# Designing a minibinder against a transketolase N-terminal domain protein

Target, a transketolase N-terminal domain-containing protein from Actinomycetes: MSGAPGGARLGGSLSVADLLAVLYGEVLRQPTGDGASSGDRDYLILGKGHASAALYAALAATGVIPEAEPGTYRQDGSRLAGHPLRRLPGVDFAAGGPGYGLSLGLGVALAGRRYGYDNRAFVVLGDGELQEGSTWEAAMAAAHLGADNLVAVVDRNGWQGDRRTEDRVALEPLADKWTGFGWDVLRIDGHDHGQIRRALDGPVRPGRPTVVIARTVAARGVPGLHDTRRGNSAVLDAEARRLALAALAGERP

Starting binder, an 89-residue miniprotein: HDLDDFKDIFEDSPGFDPRQKELLEKLFEDLKDNDDNPEDFEKFARKFYDDYKDDFDKFSMILFLALLFGFMASFGFDVEDFDDFLDDF

Backbone model:
């Protein structure tokens, strides 16, 4: 099997890279300096359980985050050889276990609404989070409370480890499930930056939270190189893939 | 254990300074040591706010409220009770 378990993990880690590149580069309003302590900003909750060296390397290579030594970034608070690791800049919560991300995002959305802010909460979810009952409890509450400043972003890559999600615990018909819970549903190509930006920074339906279901490819291999054209992408895609593989070689649990 | 998961969440958040993390740990230990009744939860959270609100800026206060709401939702508390609680802030 080409891409054995290691390849599947790499593909899963890279599927979210275009979504994060657009979030960091074009959507999130996260002021720094004098405004950094203000609550009137956008918030990012990384509910997907995979923050990996490949993801950090891909974001650094595209300029979304500053370049750093490989393996210096982790979202789960773990340590490497006794040294604390840096978190991704601009991630306000990284849920340590599945099922908490959407609840935290809802909390941010409601708190900001109480202060009268024009803030938004973005929650990145993977297939595994959608198999947790607590995610759907939060989805039901969000719709009931009219949290229209809450945006769930589903990295729909179809994999959980080395198995297809639909072969483990099927999620389809996923869009209908969100609709039935009272959410406004958008479907996009999760590797098309224009579609990502329009969905994440576009108009919302008042009184309804929004879910963006992003079709992604686990083995795509090319994280968000914004200025890459199709005619030149093979060389740049291979380079980004090599950088991501090198970063994964340094990752530790 | 769910409380340990919440401790990890705020300990890893860049939105809280060390003083705020210490205060949050005390609050969540108090919540663990008492019953899971929403009325007792509201009482502990309100007292914490009254005692320590000046230790939090607007940004960290939003993160604090998000942790409280996430905790309530994770333990099956009625989110409408928390919405009423937020009206006092």
């Amino acid at each position: 099997m080409s891409g054995a378990p290691g390849g599947a993990r790499l593909g899963g880690s890279l599927s979210v890279a275009d979504l994060l590149a657009v979030l960091y580069g074009e959507v999130l309003r996260q002021p720094t300096g004098d405004g950094a302590s203000s609550g009137d900003r956008d918030y990012l909750i990384l509910g997907k359980g995979h923050a990996s060296a490949a993801l950090y390397a891909a974001l650094a290579a595209t300029g979304v985050i500053p370049e750093a030594e490989p393996g210096t970034y982790r979202q789960d608070g773990s340590r490497l050889a006794g040294h604390p690791l840096r978190r991704l800049p601009g991630v306000d919560f990284a849920a340590g276990g599945p099922g908490y991300g959407l609840s935290l995002g809802l909390g941010v959305a409601l708190a900001g609404r109480r202060y009268g802010y024009d803030n938004r909460a973005f929650v990145v979810l993977g297939d595994g989070e959608l198999q947790e009952g607590s995610t759907w409890e939060a989805a039901m509450a969000a719709a009931h409370l009219g949290a229209d400043n809450l945006v769930a972003v589903v990295d729909r890559n179809g994999w959980q480890g080395d198995r297809r999600t639909e072969d483990r615990v099927a999620l389809e018909p996923l869009a209908d499930k969100w609709t039935g819970f009272g959410w406004d549903v958008l479907r996009i190509d999760g590797h098309d930056h224009g579609q990502i930006r329009r969905a994440l920074d576009g108009p919302v339906r008042p009184g309804r939270p929004t879910v963006v279901i992003a079709r992604t490819v686990a083995a795509r291999g090319v994280p968000g190189l914004h200025d890459t054209r199709r005619g030149n992408s093979a060389v740049l895609d291979a380079e980004a893939r090599r950088l991501a593989l090198a970063a994964l070689a340094g990752e530790r649990p | 254990h769910d409380l340990d998961d919440f401790k990890d969440i705020f300990e890893d958040s860049p939105g809280f300074d060390p003083r705020q993390k210490e205060l949050l740990e005390k609050l969540f230990e108090d919540l663990k040591d008492n019953d899971d009744n929403p009325e007792d939860f509201e009482k502990f959270a309100r007292k914490f706010y009254d005692d320590y609100k000046d230790d939090f800026d607007k940004f960290s206060m939003i993160l604090f409220l998000a942790l409280l709401f996430g905790f309530m939702a994770s333990f099956g508390f009625d989110v409408e009770d928390f919405d009423d609680f937020l009206d006092d802030f």

The site centred on a helical stretch of the target from Tyr100 to Tyr115, together with nearby Tyr43, Asp92 and Phe93. The binder's fourth helix lay across it, flanked by the first helix near the target's Tyr100 and the fifth near its Arg114 and Leu145. All structures and binding effects, however plausible, were computed rather than measured.

## 1. Ile62Lys, Gly70Tyr and Leu86Asp

With Ile62Lys, Gly70Tyr and Leu86Asp together, predicted affinity fell sharply from that of the starting design, which remained the incumbent. Ile62 had rested against the target's Ala111, Tyr115 and Tyr117, Gly70 had grazed Ser103, and Leu86 had met Arg114. The mutant could not be placed reliably. Buried charge or crowding might have been responsible, but the changes could not be separated.

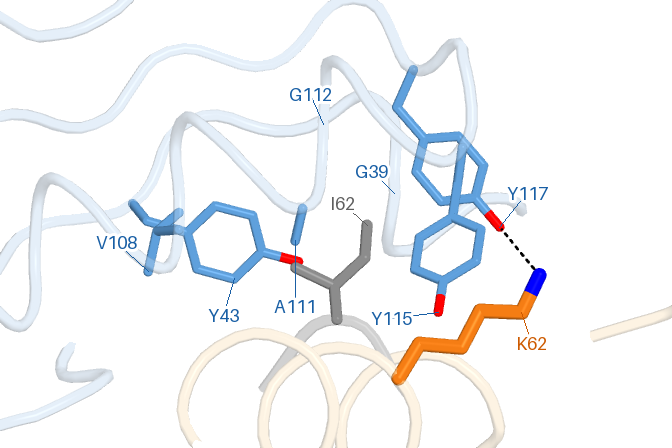
Ile62Lys near the target's Ala111, Tyr115 and Tyr117, with the old side chain gray, the new one orange and target residues blue. The close-ups each come from a single predicted structure, whose polar contacts are dashed; the text follows the consensus of the predictions, so the two can differ.

## 2. Pro14Asp

The Pro14Asp mutant was predicted to bind much more tightly and became the incumbent. The loop proline had only brushed the target's Arg87, Val91 and Asp92. Aspartate hydrogen-bonded to the backbone of Gly90 and made a backbone-to-backbone bond with Val91, plausibly helped by the amide hydrogen that proline lacks. The pose shifted, bringing the binder's Ile9 against the target's Ala95 and its Lys58 against Tyr117.

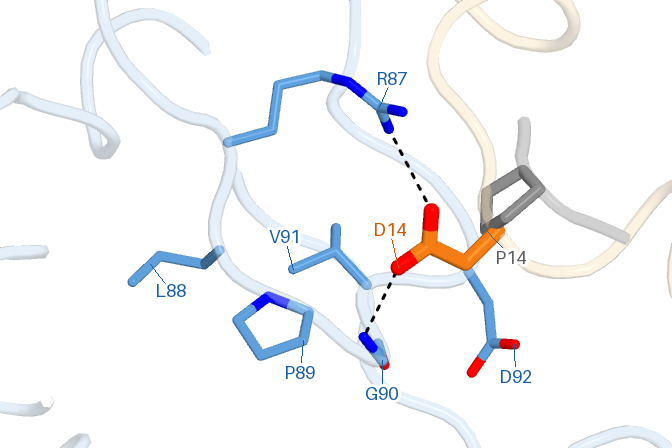
Pro14Asp beside the target's Arg87, Gly90, Val91 and Asp92.

## 3. Gly15Asn

Gly15Asn caused a large fall in predicted affinity and was dropped. Glycine had made no lasting contact, whereas asparagine hydrogen-bonded to the backbone of the target's Asp92. However, the binder shifted, its Ser13 lost its own bond to that backbone, and its Asp5 and Ile9 left the target's Tyr100 and Ala95. The new bond apparently did not repay these losses.

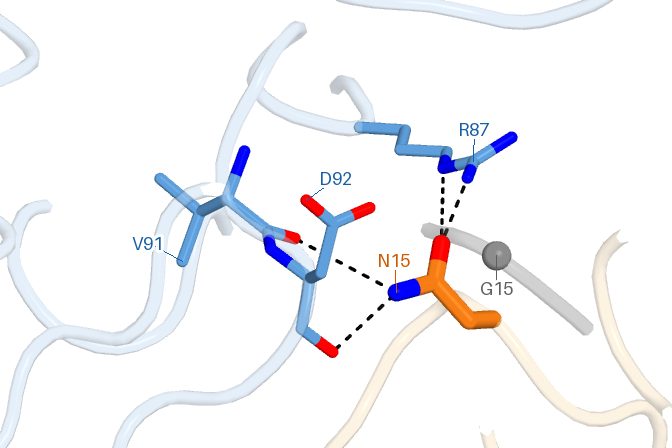
Gly15Asn with the target's Arg87, Val91 and Asp92.

## 4. Leu86Asp

Tested alone, Leu86Asp was predicted to bind far more weakly than the incumbent. The backbone of Leu86 had accepted a hydrogen bond from the target's Arg114, and the mutant had no dependable pose. Although aspartate can pair with arginine, this position probably needed a nonpolar side chain to seat the fifth helix.

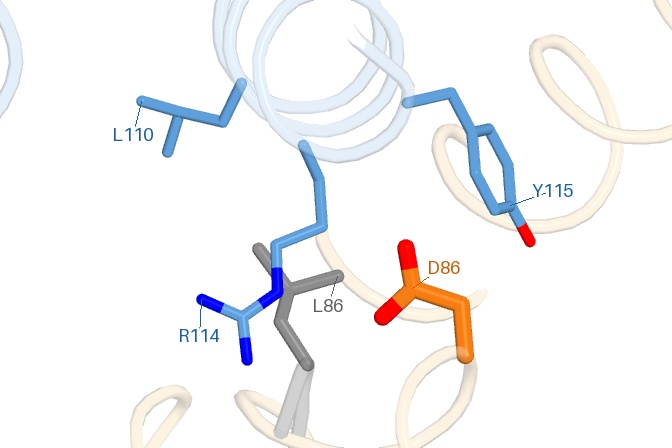
Leu86Asp, laid onto the earlier design's pose, near the target's Leu110, Arg114 and Tyr115.

## 5. Lys58Tyr

Predicted affinity dropped steeply with Lys58Tyr, and the incumbent stayed. Lysine had touched the target's Gly39 and Tyr117, but tyrosine kept only Tyr117. The binder's Ile62 and Phe89 also lost their hold on the target's Tyr115, suggesting that the ring disturbed its surroundings.

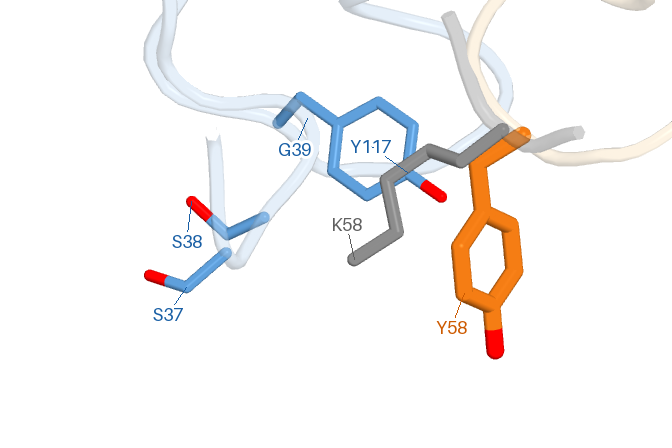
Lys58Tyr beside the target's Gly39 and Tyr117.

## 6. Lys58Ser

Lys58Ser was likewise predicted to bind much more weakly and was discarded. Serine also retained the target's Tyr117 and lost Gly39, this time with no losses elsewhere. Since both a ring and a small side chain fared poorly, lysine's flexible reach or its charge may have mattered.

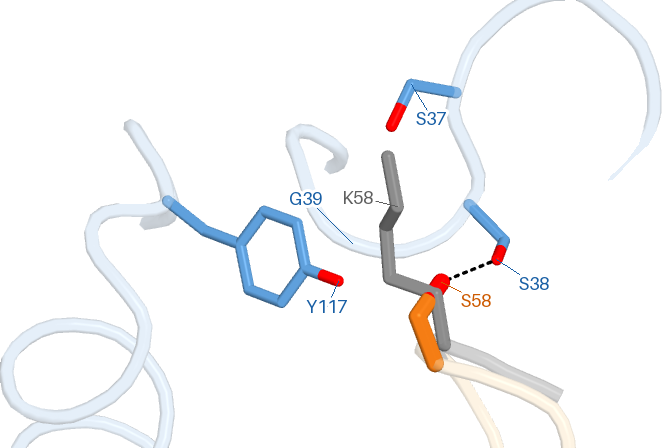
Lys58Ser with the target's Gly39 and Tyr117.

## 7. Val79Pro

Val79Pro lowered predicted affinity substantially and was not kept. Valine had fitted against the target's Ala141 and Leu145, while proline merely skimmed Met140 and His144. The binder's Phe82 moved from the target's Leu110 to Ala141, and its Phe69 lost Ser103 and Leu106. Proline may have distorted the fifth helix and loosened the adjoining hydrophobic contacts.

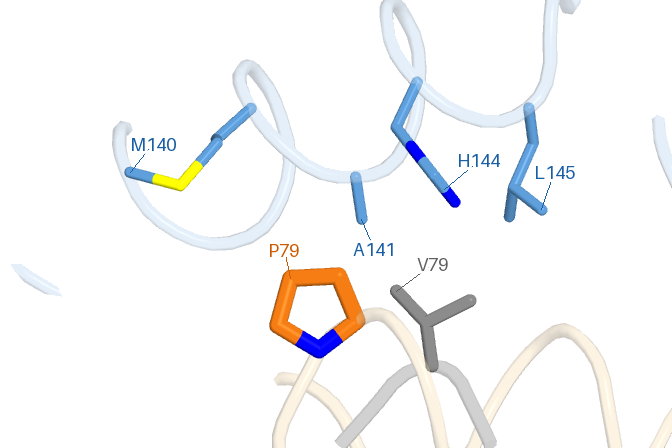
Val79Pro near the target's Met140, Ala141, His144 and Leu145.

## 8. Leu63Phe

The Leu63Phe mutant was predicted to bind far more weakly, leaving the incumbent in place. Leucine had nestled among the target's Tyr43, Asp92 and Phe93. No reliable pose emerged with phenylalanine, whose larger, rigid ring may not have fitted that space.

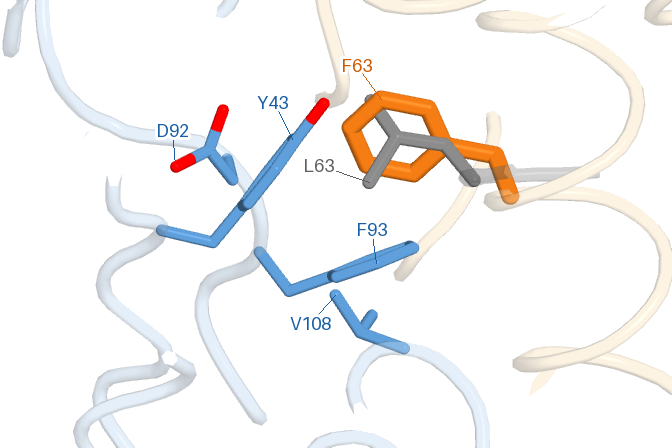
Leu63Phe among the target's Tyr43, Asp92 and Phe93.

## 9. Phe59Thr

With Phe59Thr, predicted affinity rose, and the mutant became the incumbent. Phenylalanine had lain along the target's loop from Gly35 to Ser38 and against Arg41. Threonine instead hydrogen-bonded to the backbone of Ser38 and touched Tyr43, while the binder's Phe16 gained contact with the target's Phe93. A small hydroxyl-bearing residue seemed better suited to this polar edge.

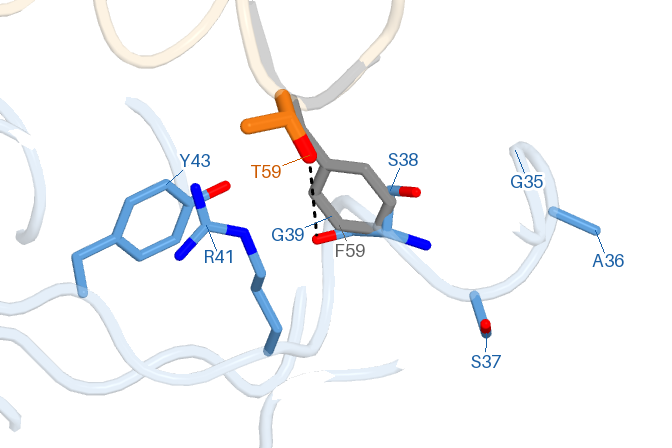
Phe59Thr beside the target's Ser38, Arg41 and Tyr43.

## 10. Gly15Asn

Gly15Asn, now made on the Thr59 background, left predicted affinity essentially unchanged and was not adopted. Asparagine hydrogen-bonded to the target's Asp92. The binder's Thr59 gained a bond to the target's Ala36 backbone but left Tyr43, and its Asp5 left Tyr100. Unlike in mutant 3, the pose held and Ser13 kept its bond, which may explain the milder result.

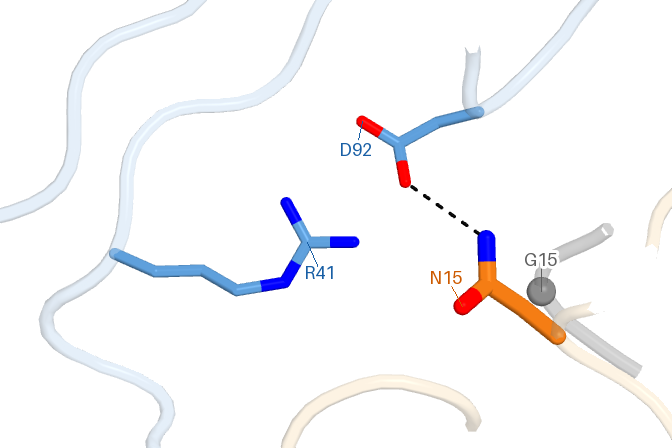
Gly15Asn with the target's Arg41 and Asp92.

## 11. Ala66Ile

Ala66Ile produced a large fall in predicted affinity and was rejected. Alanine had sat against the target's Phe93, Gly107 and Val108. The mutant adopted a different pose, with isoleucine against the target's Ala17 and Leu55. The close approach of the helices at the target's Gly107 probably left no room for a branched side chain.

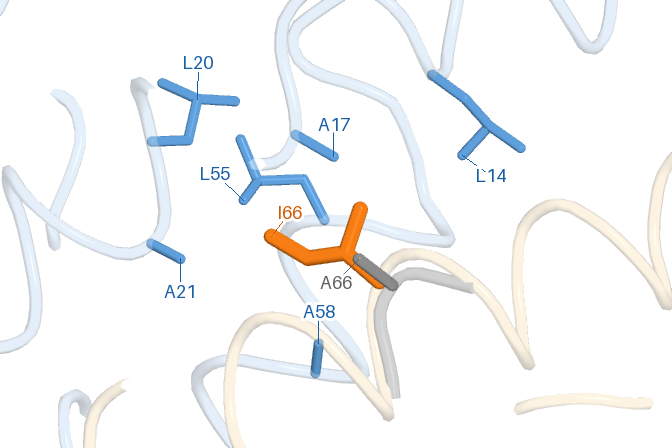
Ala66Ile, with the old binder laid onto the new pose, near the target's Ala17 and Leu55.

## 12. Met61Phe

The Met61Phe mutant was predicted to bind about as tightly as the incumbent, which was retained. Both side chains leaned on the target's Tyr115, and the binder's Asp14 regained a backbone bond with the target's Val91. Either hydrophobic residue appeared adequate here.

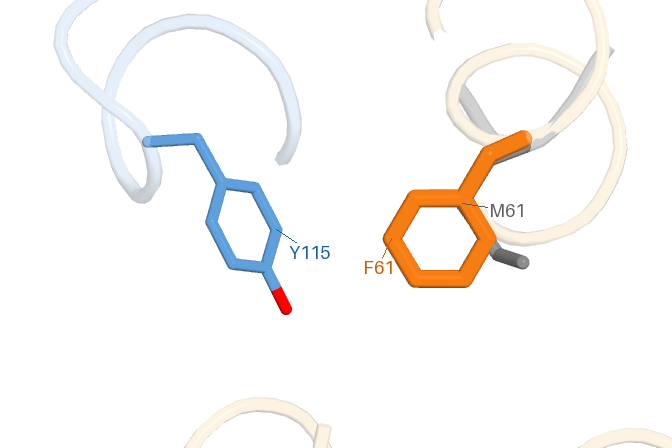
Met61Phe beside the target's Tyr115.

## 13. Ser13Asp, Tyr49Met and Asp57Asn

Combining Ser13Asp, Tyr49Met and Asp57Asn sharply reduced predicted affinity, so none was kept. Asp13 traded serine's bond to the target's Asp92 backbone for a salt bridge with Arg87 and contact with Phe93, which the binder's Phe16 lost. Binder position 49 stayed off the interface, and Asn57 just reached the target's Gly35. The lost hydrogen bond may have mattered, but effects on the binder's fold could not be excluded.

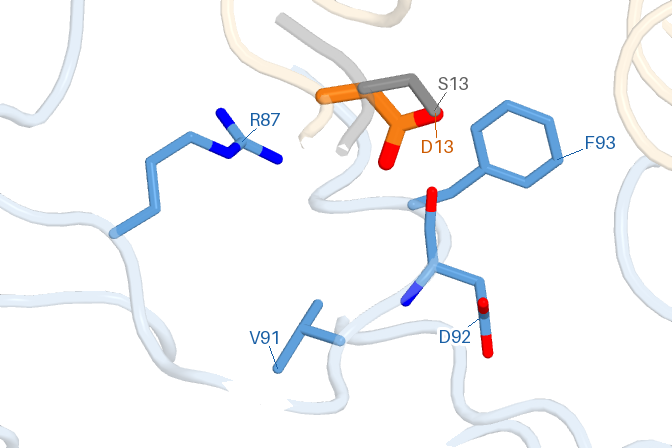
Ser13Asp near the target's Arg87, Asp92 and Phe93.

## 14. Leu63Ala

Predicted affinity fell a long way with Leu63Ala, and the incumbent stood. Without leucine against the target's Tyr43, Asp92 and Phe93, the binder could not be positioned with confidence. Together with Leu63Phe, this suggested a pocket that had to be filled but not overfilled.

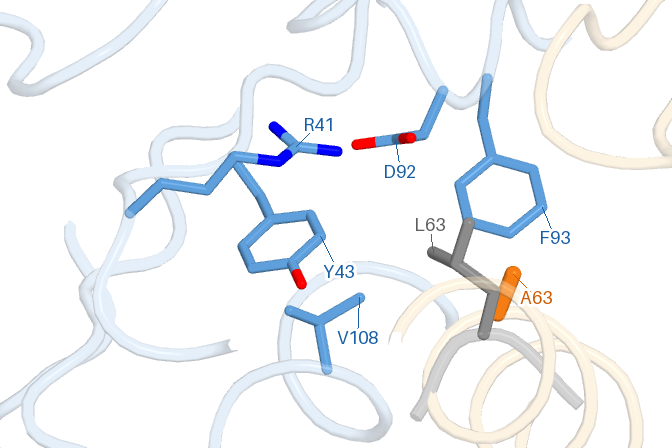
Leu63Ala among the target's Tyr43, Asp92 and Phe93.

## 15. His1Pro, Asp87Lys and Phe89Leu

The mutant carrying His1Pro, Asp87Lys and Phe89Leu was predicted to bind more tightly and became the incumbent. Pro1 lost histidine's backbone bond to the target's Tyr100, and Lys87 gave up aspartate's salt bridge with Arg114. Leu89 bonded through its backbone to that arginine, whereas phenylalanine had only grazed Tyr115. The binder's Lys58 also met the target's Ser38. These exchanges did not clearly explain the gain, and no single change could be credited.

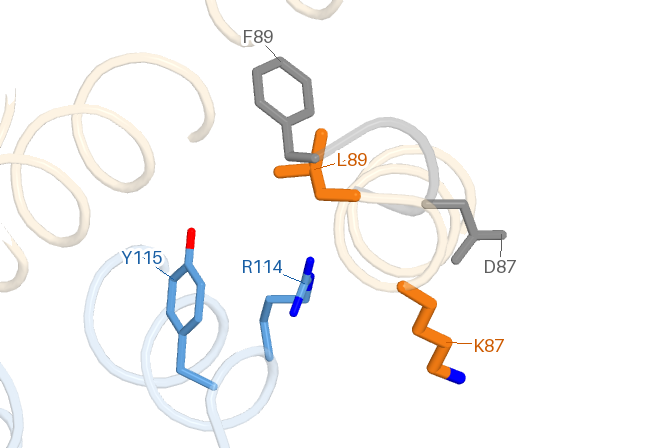
Phe89Leu and Asp87Lys beside the target's Arg114 and Tyr115.

## 16. Phe6Ile, Ile62Leu and Val79Ile

Phe6Ile, Ile62Leu and Val79Ile together were predicted to bind much more weakly and were set aside. Ile6 lost phenylalanine's contact with the target's Tyr100. Leu62 kept the target's Tyr43, Val108, Ala111 and Tyr117 but lost Tyr115. Ile79 retained Ala141 and Leu145, although the neighbouring binder residue Glu80 left His144. Several small packing losses may have added up, with individual shares unresolved.

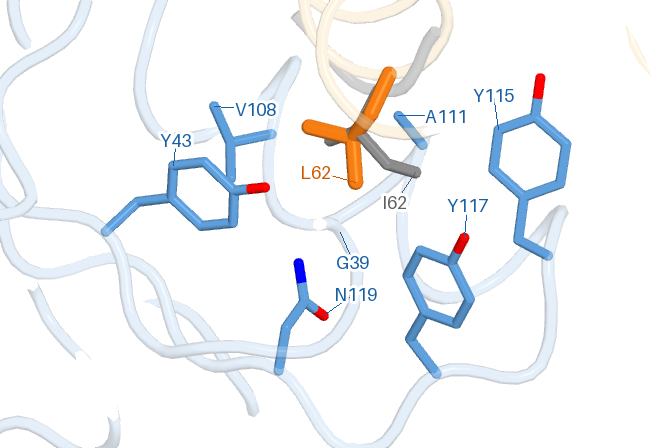
Ile62Leu among the target's Tyr43, Val108, Ala111, Tyr115 and Tyr117.

## The final design and what the target favors

The best design was mutant 15, which carried His1Pro, Pro14Asp, Phe59Thr, Asp87Lys and Phe89Leu. It had a confidently modelled interface and was predicted to bind far more tightly than the starting design.

Final binder: PDLDDFKDIFEDSDGFDPRQKELLEKLFEDLKDNDDNPEDFEKFARKFYDDYKDDFDKTSMILFLALLFGFMASFGFDVEDFDDFLKDL

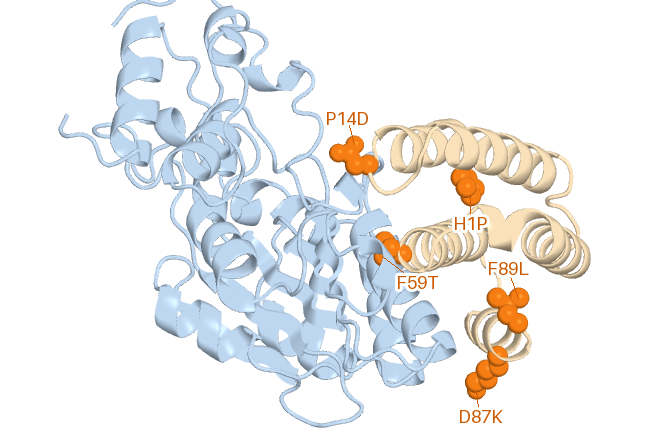
The whole final complex, with the target pale blue, the binder pale orange and side chains that differ from the start as orange spheres.

The predictions favored a closely fitted hydrophobic core on the binder's fourth helix: leucine at 63 against the target's Tyr43 and Phe93, and a small alanine at 66 over Gly107. Ile62 and Phe69 extended this core, and position 61 accepted methionine or phenylalanine against the target's Tyr115. On the flanks, the favored designs kept Val79 against the target's Ala141 and Leu145, Leu86 against Leu110 and Arg114, and Phe6 against Tyr100, though position 6 was never tested alone.

At the rim, the predictions favored polar residues able to reach the target's backbone. In the final model, the binder's Ser13 bonded to Asp92 and its Thr59 to Ala36, while its Asp14 formed a salt bridge with the target's Arg87. Lysine was preferred at binder position 58, and asparagine offered no advantage over glycine at 15. The changes to avoid, on these predictions, were a much larger or smaller side chain at 63, added bulk at 66, proline at 79, aspartate at 86, and tyrosine or serine at 58.